Engineer: The target is a GIY-YIG nuclease family protein from Agromyces: MRRDSGHGYSLSDMQTYGAEDASDLETILDALDGGESQRRPAEPGKAWKSILRAPRHALGALDLASVPTDPGVCVVFDGDEPVFVGRASGREGLRGRLRAHRATDTDLSRSTLRASVAVDVLGISRWTARQRPSVISEKFIDPVNGYLADCVVAWVVCTDEPATRQLKSRLLAEYVPEYNLEA

The starting design is a 68-residue minibinder: MKEEIEKLIELIEELEEYLGPAYAKNQFKFIENIVKNYPEEKALEIIERVYKQLKKDYEVLKKLEKEQ

Here is the predicted structure of the unmutated complex.
Amino acid sequence: MRRDSGHGYSLSDMQTYGAEDASDLETILDALDGGESQRRPAEPGKAWKSILRAPRHALGALDLASVPTDPGVCVVFDGDEPVFVGRASGREGLRGRLRAHRATDTDLSRSTLRASVAVDVLGISRWTARQRPSVISEKFIDPVNGYLADCVVAWVVCTDEPATRQLKSRLLAEYVPEYNLEA
Amino acid sequence: MKEEIEKLIELIEELEEYLGPAYAKNQFKFIENIVKNYPEEKALEIIERVYKQLKKDYEVLKKLEKEQ
């Protein structure tokens, strides 16, 4: 179901902020809050079984044509460690979502993964990294792209959009990866 | 609050070198909307928090540019 811009708006699914969001105080405070999130669960558990056993693909060399357009959940790994859980729904599903996460351009607003990596590797604020549109010049994008090029990704197809929300919620209840730490 | 807004505008203009004109335009519009939609006390709080974030960002990006 389509959400109204002023009600039902969820930052967990969209972590970029534009000028039009300035009238929503909750959105503003979330974007400015760089504080600690709730304490993390210790490690992946039963809910992670399928994704940890799924085939892994080099993110930088991923053949997008081989990625399904179904709704689903993806996990990005740095080595063997899960560092990001994302969900995908809508017209292009997993394919569209992974296209955004593997992008190498200067516009971080299409991928919360890329924005979170930018905060980590560049040291810029969440506020700046999550702006919409482009938030960084070409001279600073290489560390972000270099980190992600060495990552791998796996996914699980879901039956529909609510299933993607449920699966992501179950995964994060057991273990919150570094690039999912949010307020 | 006039002084705080002027300081923030000047900082955004400095950041435009690193983040581009679209970023700067977005921030100026954000300031306008904050001033328009909130009482002065709350607007000032938000502006000061944004200023602190952007000041850190400027220093970080300037250092990174220097190291390249």
């Amino acid at each position: 179901m389509r959400r109204d811009s002023g009600h039902g708006y969820s930052l967990s699914d969209m972590q970029t902020y534009g000028a039009e969001d300035a009238s929503d105080l909750e959105t503003i405070l979330d974007a400015l809050d760089g504080g600690e999130s709730q304490r993390r669960p210790a490690e992946p558990g039963k809910a992670w079984k399928s994704i940890l056993r799924a085939p892994r693909h080099a993110l930088g060399a991923l053949d997008l044509a081989s990625v399904p357009t179904d709704p689903g959940v993806c996990v990005v790994f740095d080595g063997d460690e899960p560092v990001f859980v994302g969900r995908a729904s809508g017209r292009e599903g997993l394919r569209g979502r992974l296209r955004a996460h593997r992008a190498t351009d200067t516009d971080l607003s299409r991928s919360t993964l890329r924005a979170s990596v930018a905060v980590d590797v560049l040291g810029i604020s969440r506020w700046t990294a999550r702006q919409r549109p482009s938030v960084i010049s070409e001279k600073f994008i290489d560390p972000v792209n270099g980190y992600l090029a060495d990552c791998v990704v796996a996914w699980v197809v879901c039956t529909d959009e609510p299933a993607t929300r449920q699966l992501k919620s179950r995964l994060l209840a057991e273990y919150v990866p570094e690039y999912n730490l949010e307020a | 609050m006039k002084e705080e807004i002027e300081k923030l505008i000047e900082l955004i203009e400095e950041l435009e070198e690193y983040l581009g004109p679209a970023y700067a335009k977005n921030q100026f519009k954000f300031i306008e909307n904050i001033v328009k939609n909130y009482p002065e006390e709350k607007a000032l709080e938000i502006i000061e928090r944004v200023y602190k974030q952007l000041k850190k960002d400027y220093e970080v990006l300037k250092k990174l540019e220097k190291e390249q």

How does it sit?

Analyst: Structures and outcomes here are all computed, not measured. The binder's first helix meets target I136, S137 and F140. Its second faces target A19, W127 and Q131, and its third runs from target L32 past S125 to K139.

Engineer: Does the Q27M/Q68E mutant bind more tightly than the starting design?

Analyst: No, far less tightly, by prediction. Methionine still touches target W127 but loses glutamine's hydrogen bonds to it and Q131. Binder E68 loses the bond to target K139's backbone. Either loss could be responsible.

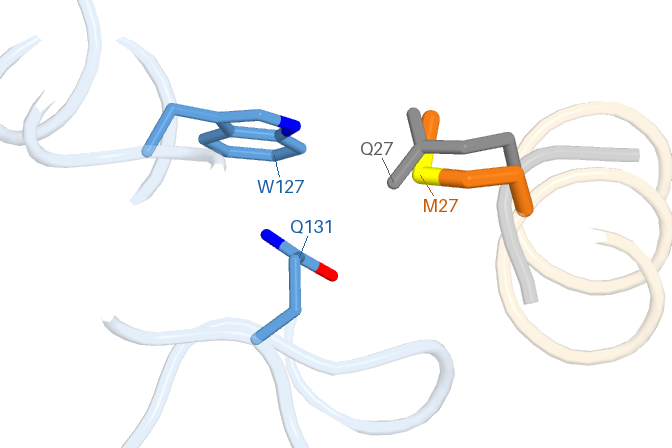
Q27M beside target W127 and Q131, with the old side chain gray, the new one orange and target residues blue. Dashes in these pictures mark polar contacts in a single prediction; only those that persist from model to model count as bonds in the text.

Engineer: Can I46V out-bind the running best?

Analyst: No, it is a predicted tie, so I46 stays. Both side chains only graze target L25, I28 and L32, which may explain why trimming matters little.

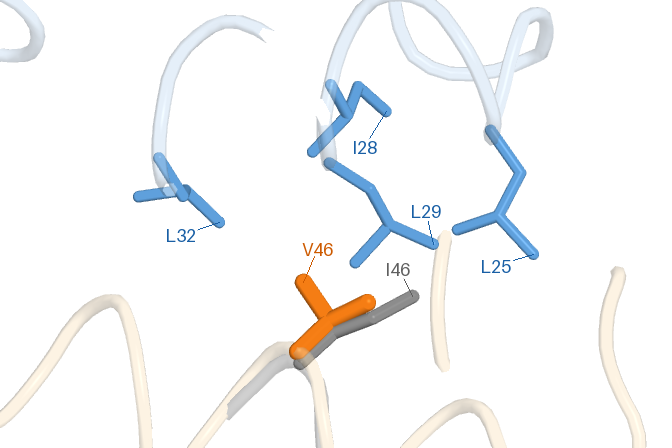
I46V near target L25, I28, L29 and L32.

Engineer: Does L19F/E65I gain or lose affinity?

Analyst: It loses predicted affinity. Phenylalanine keeps leucine's contacts with target T128 and I136. Isoleucine reaches target F140 but gives up the salt bridge to K139, a plausible cost that the pair cannot isolate.

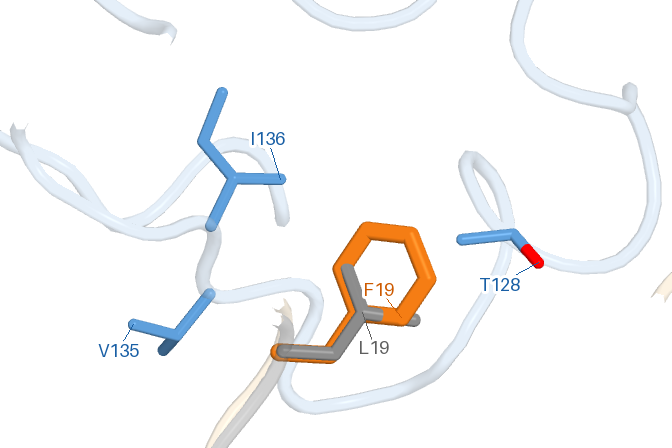
L19F near target T128, V135 and I136, with the old binder laid onto the new pose.

Engineer: Would you expect Y18A/F30M to loosen the hold?

Analyst: Yes, the modelled hold loosens. Binder position 18 loses its backbone hydrogen bond to target S137. Methionine keeps target W127 but trades A22 and I28 for L25. Either aromatic ring may have helped seat the binder.

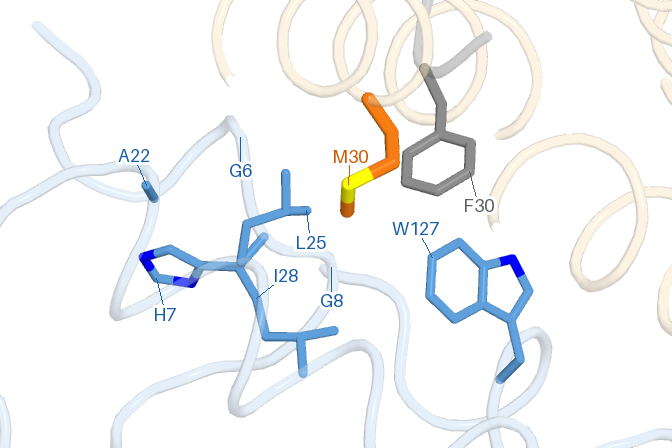
F30M with target A22, L25, I28 and W127.

Engineer: Does N26F/F30Y bind more tightly?

Analyst: No, it is predicted to bind far less tightly, and cannot be placed reliably. Phenylalanine cannot replace asparagine's hydrogen bonds to target A19 and Q131, while tyrosine adds a hydroxyl to a largely nonpolar contact. Both explanations are tentative.

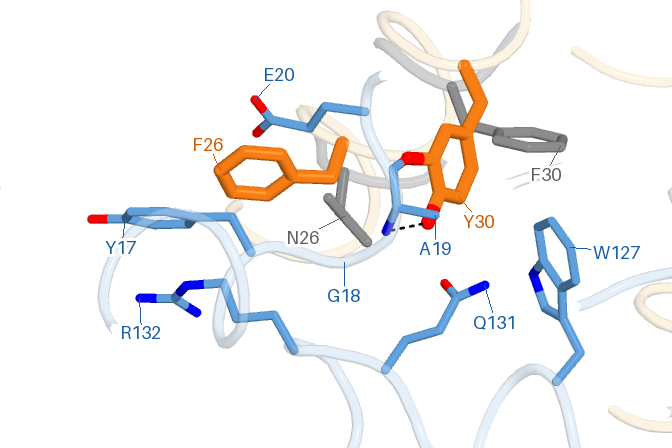
N26F/F30Y near target A19, W127 and Q131.

Engineer: Can Y23E/Q53M beat the running best?

Analyst: No, they come out about level in the prediction, so neither mutation is kept. Glutamate loses tyrosine's hydrogen bond to target T128, and binder N26 and Q27 lose theirs to target Q131. Methionine leaves target S125 for L32 and W127, perhaps compensating with nonpolar contact.

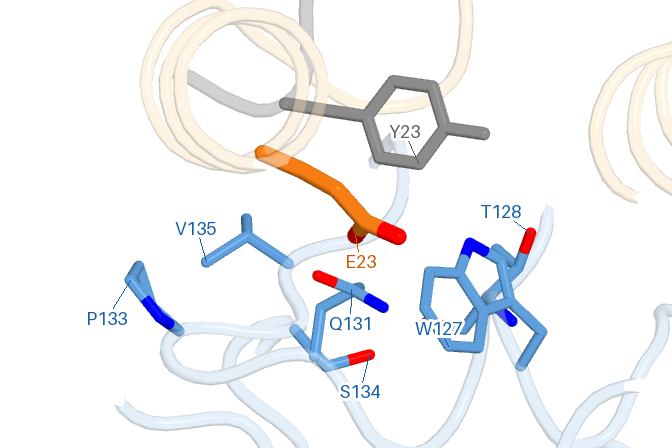
Y23E near target W127, T128 and Q131.

Engineer: Tell me whether F30K/L54F gains or loses affinity.

Analyst: It loses a great deal of predicted affinity, and its placement is uncertain. Lysine puts a charge where the ring met target I28 and W127. Phenylalanine adds bulk where leucine only skimmed target W127 and T128. Either could disrupt the fit.

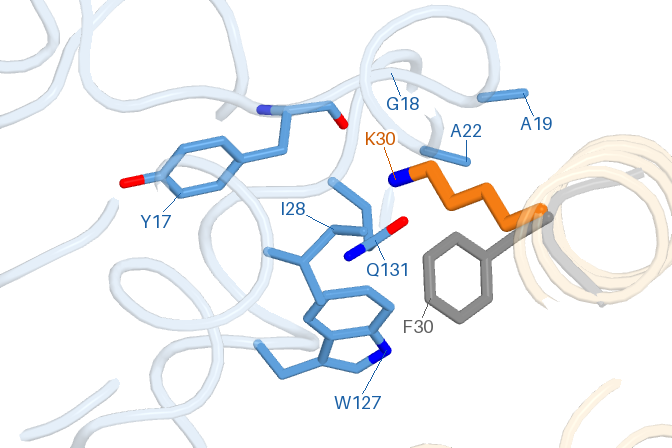
F30K near target A22, I28 and W127, with the mutant laid onto the earlier design's pose.

Engineer: Would N26K loosen the hold?

Analyst: Yes, it is expected to. Lysine bonds to target R132's backbone, replacing asparagine's bonds to A19 and Q131. Binder K29 and N33 also lose contact with target A19, suggesting that the longer side chain unsettles this stretch.

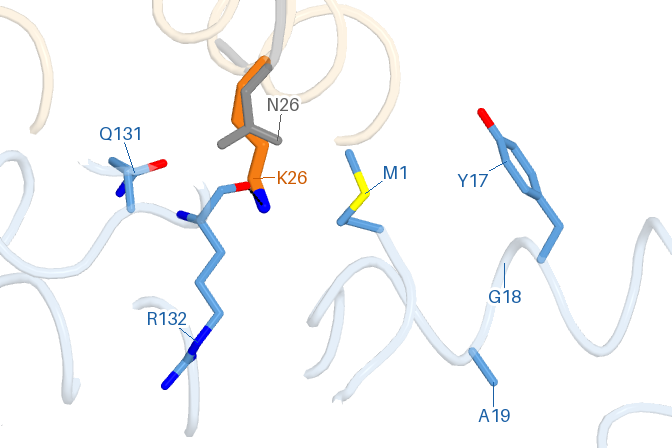
N26K among target A19, Q131 and R132.

Engineer: Does A22D/Y38F bind more tightly?

Analyst: Yes, by prediction, and it becomes the running best. Binder D22, like alanine, only brushes target P133. Binder F38 gives up the hydroxyl's bond to target L25's backbone, keeps touching L25 and I28, and adds target A22 and S23. A nonpolar ring may suit that patch, though neither mutation is tried alone.

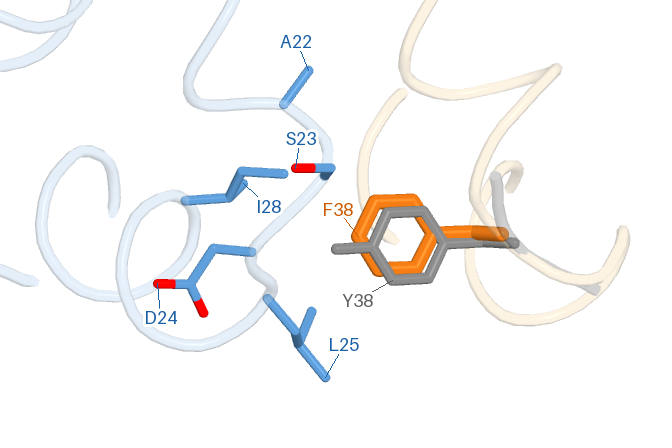
Y38F beside target A22, S23, L25 and I28.

Engineer: Can L61A out-bind that new running best?

Analyst: No, its predicted binding falls short. Leucine lies against target I124 and F140, whereas alanine scarcely reaches F140, probably leaving the patch underfilled.

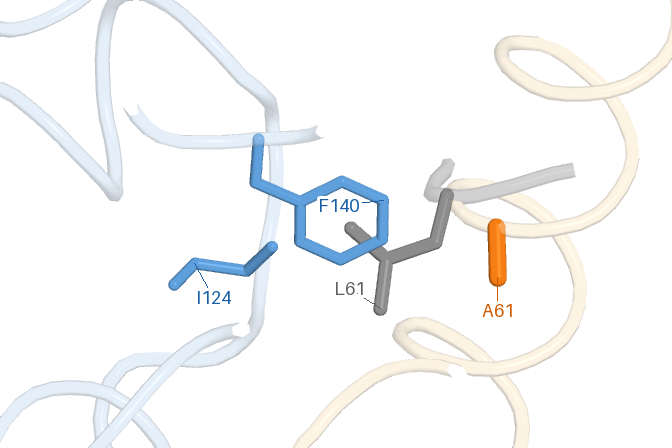
L61A facing target I124 and F140.

Engineer: Does L61Y gain or lose affinity?

Analyst: It loses computed affinity. Tyrosine keeps both of leucine's partners, but binder Y18 loses target F140, binder L64 loses target L122, and the salt bridge to target K139 goes. The ring may displace its neighbours, so leucine seems the better size.

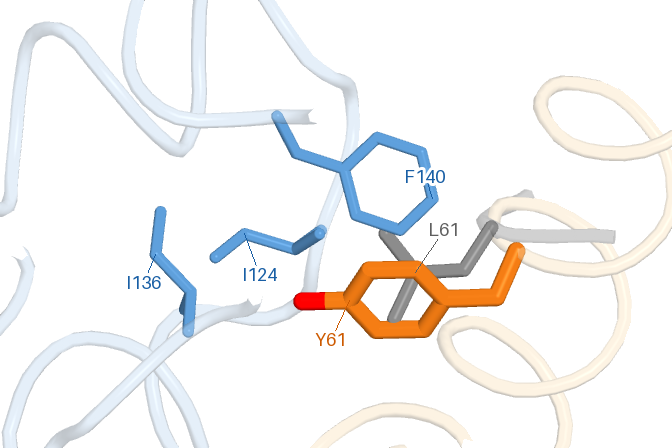
L61Y with target I124, I136 and F140.

Engineer: Would you expect Q27I/V60L to loosen the hold?

Analyst: Yes, the predicted hold is far looser, with no dependable binding geometry. Isoleucine cannot hydrogen-bond to target W127 or Q131, and leucine might crowd target G123, where valine rests. Their effects cannot be separated.

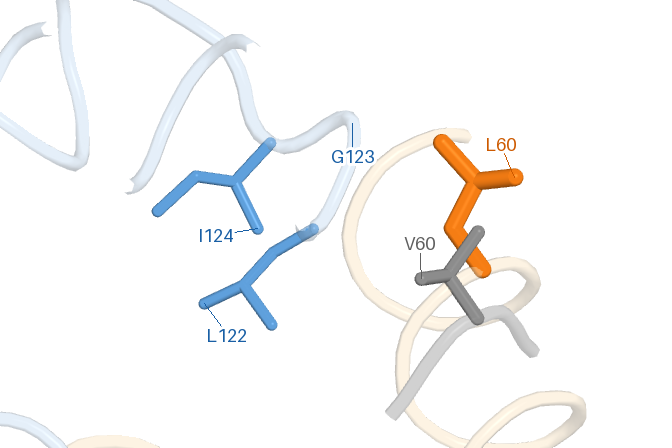
V60L beside target L122, G123 and I124.

Engineer: Does D57N/V60M bind more tightly?

Analyst: No, far less tightly in the prediction, and its position is unresolved. Aspartate hydrogen-bonds to target S125 and T128. Asparagine removes the charge and swaps an acceptor for a donor, which could upset that network. Methionine's bulk near target G123 is also suspect.

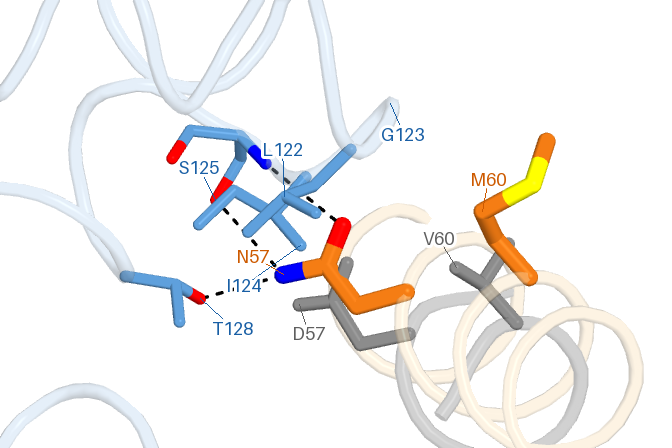
D57N/V60M near target G123, S125 and T128.

Engineer: Can V50L out-bind the running best?

Analyst: Yes, it is predicted to, and it carries forward. In the running best, valine touches only target W127. Leucine also reaches target L32, so its extra length probably fills the nonpolar space between them.

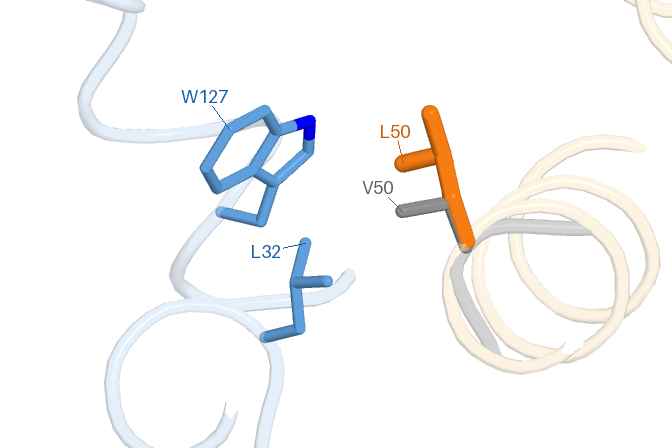
V50L by target L32 and W127, with the old binder laid onto the new pose.

Engineer: Does Y23F/Q27H gain or lose affinity?

Analyst: It gains predicted affinity and becomes the running best. Phenylalanine drops tyrosine's bond to target T128 but stays against Q131. Histidine keeps the hydrogen bond to target W127 and rests against Q131 instead of bonding to it. These contacts do not clearly explain the gain, or show which mutation supplies it.

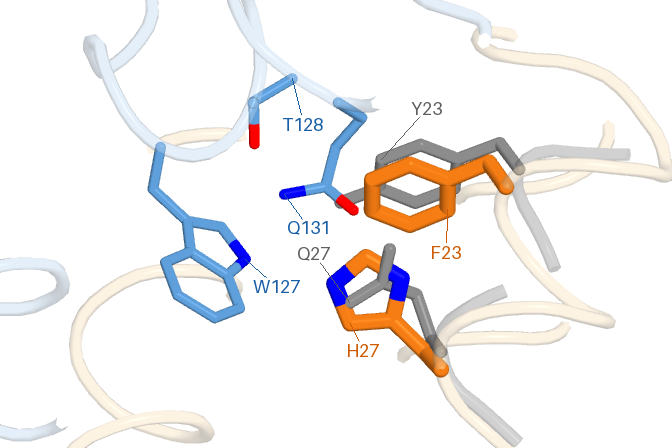
Y23F/Q27H with target W127, T128 and Q131.

Engineer: Which design is best overall?

Analyst: The one carrying A22D/Y23F/Q27H/Y38F/V50L, predicted to bind far better than the start, with a confidently modelled interface: MKEEIEKLIELIEELEEYLGPDFAKNHFKFIENIVKNFPEEKALEIIERLYKQLKKDYEVLKKLEKEQ

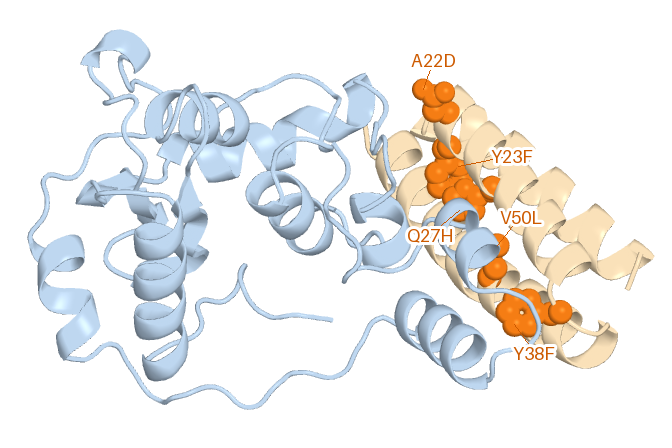
The final complex, with the target pale blue, the binder pale orange and side chains that differ from the start as orange spheres.

Engineer: What does this target want from a binder?

Analyst: The predictions favor nonpolar cover for target L25, I28, L32 and W127, supplied by binder F30, F38 and L50, with binder L61 against target I124 and F140. They also favor keeping polar partners: binder H27 for target W127, binder D57 for target S125 and T128, and binder E65 for target K139. Binder Y18 adds a backbone bond to target S137.

On the binder, they argue against lysine at 26 and against alanine or tyrosine at 61. Replacing F30, D57 or E65, putting a nonpolar residue at 27, or enlarging V60 also looks risky, though that evidence comes only from paired mutations.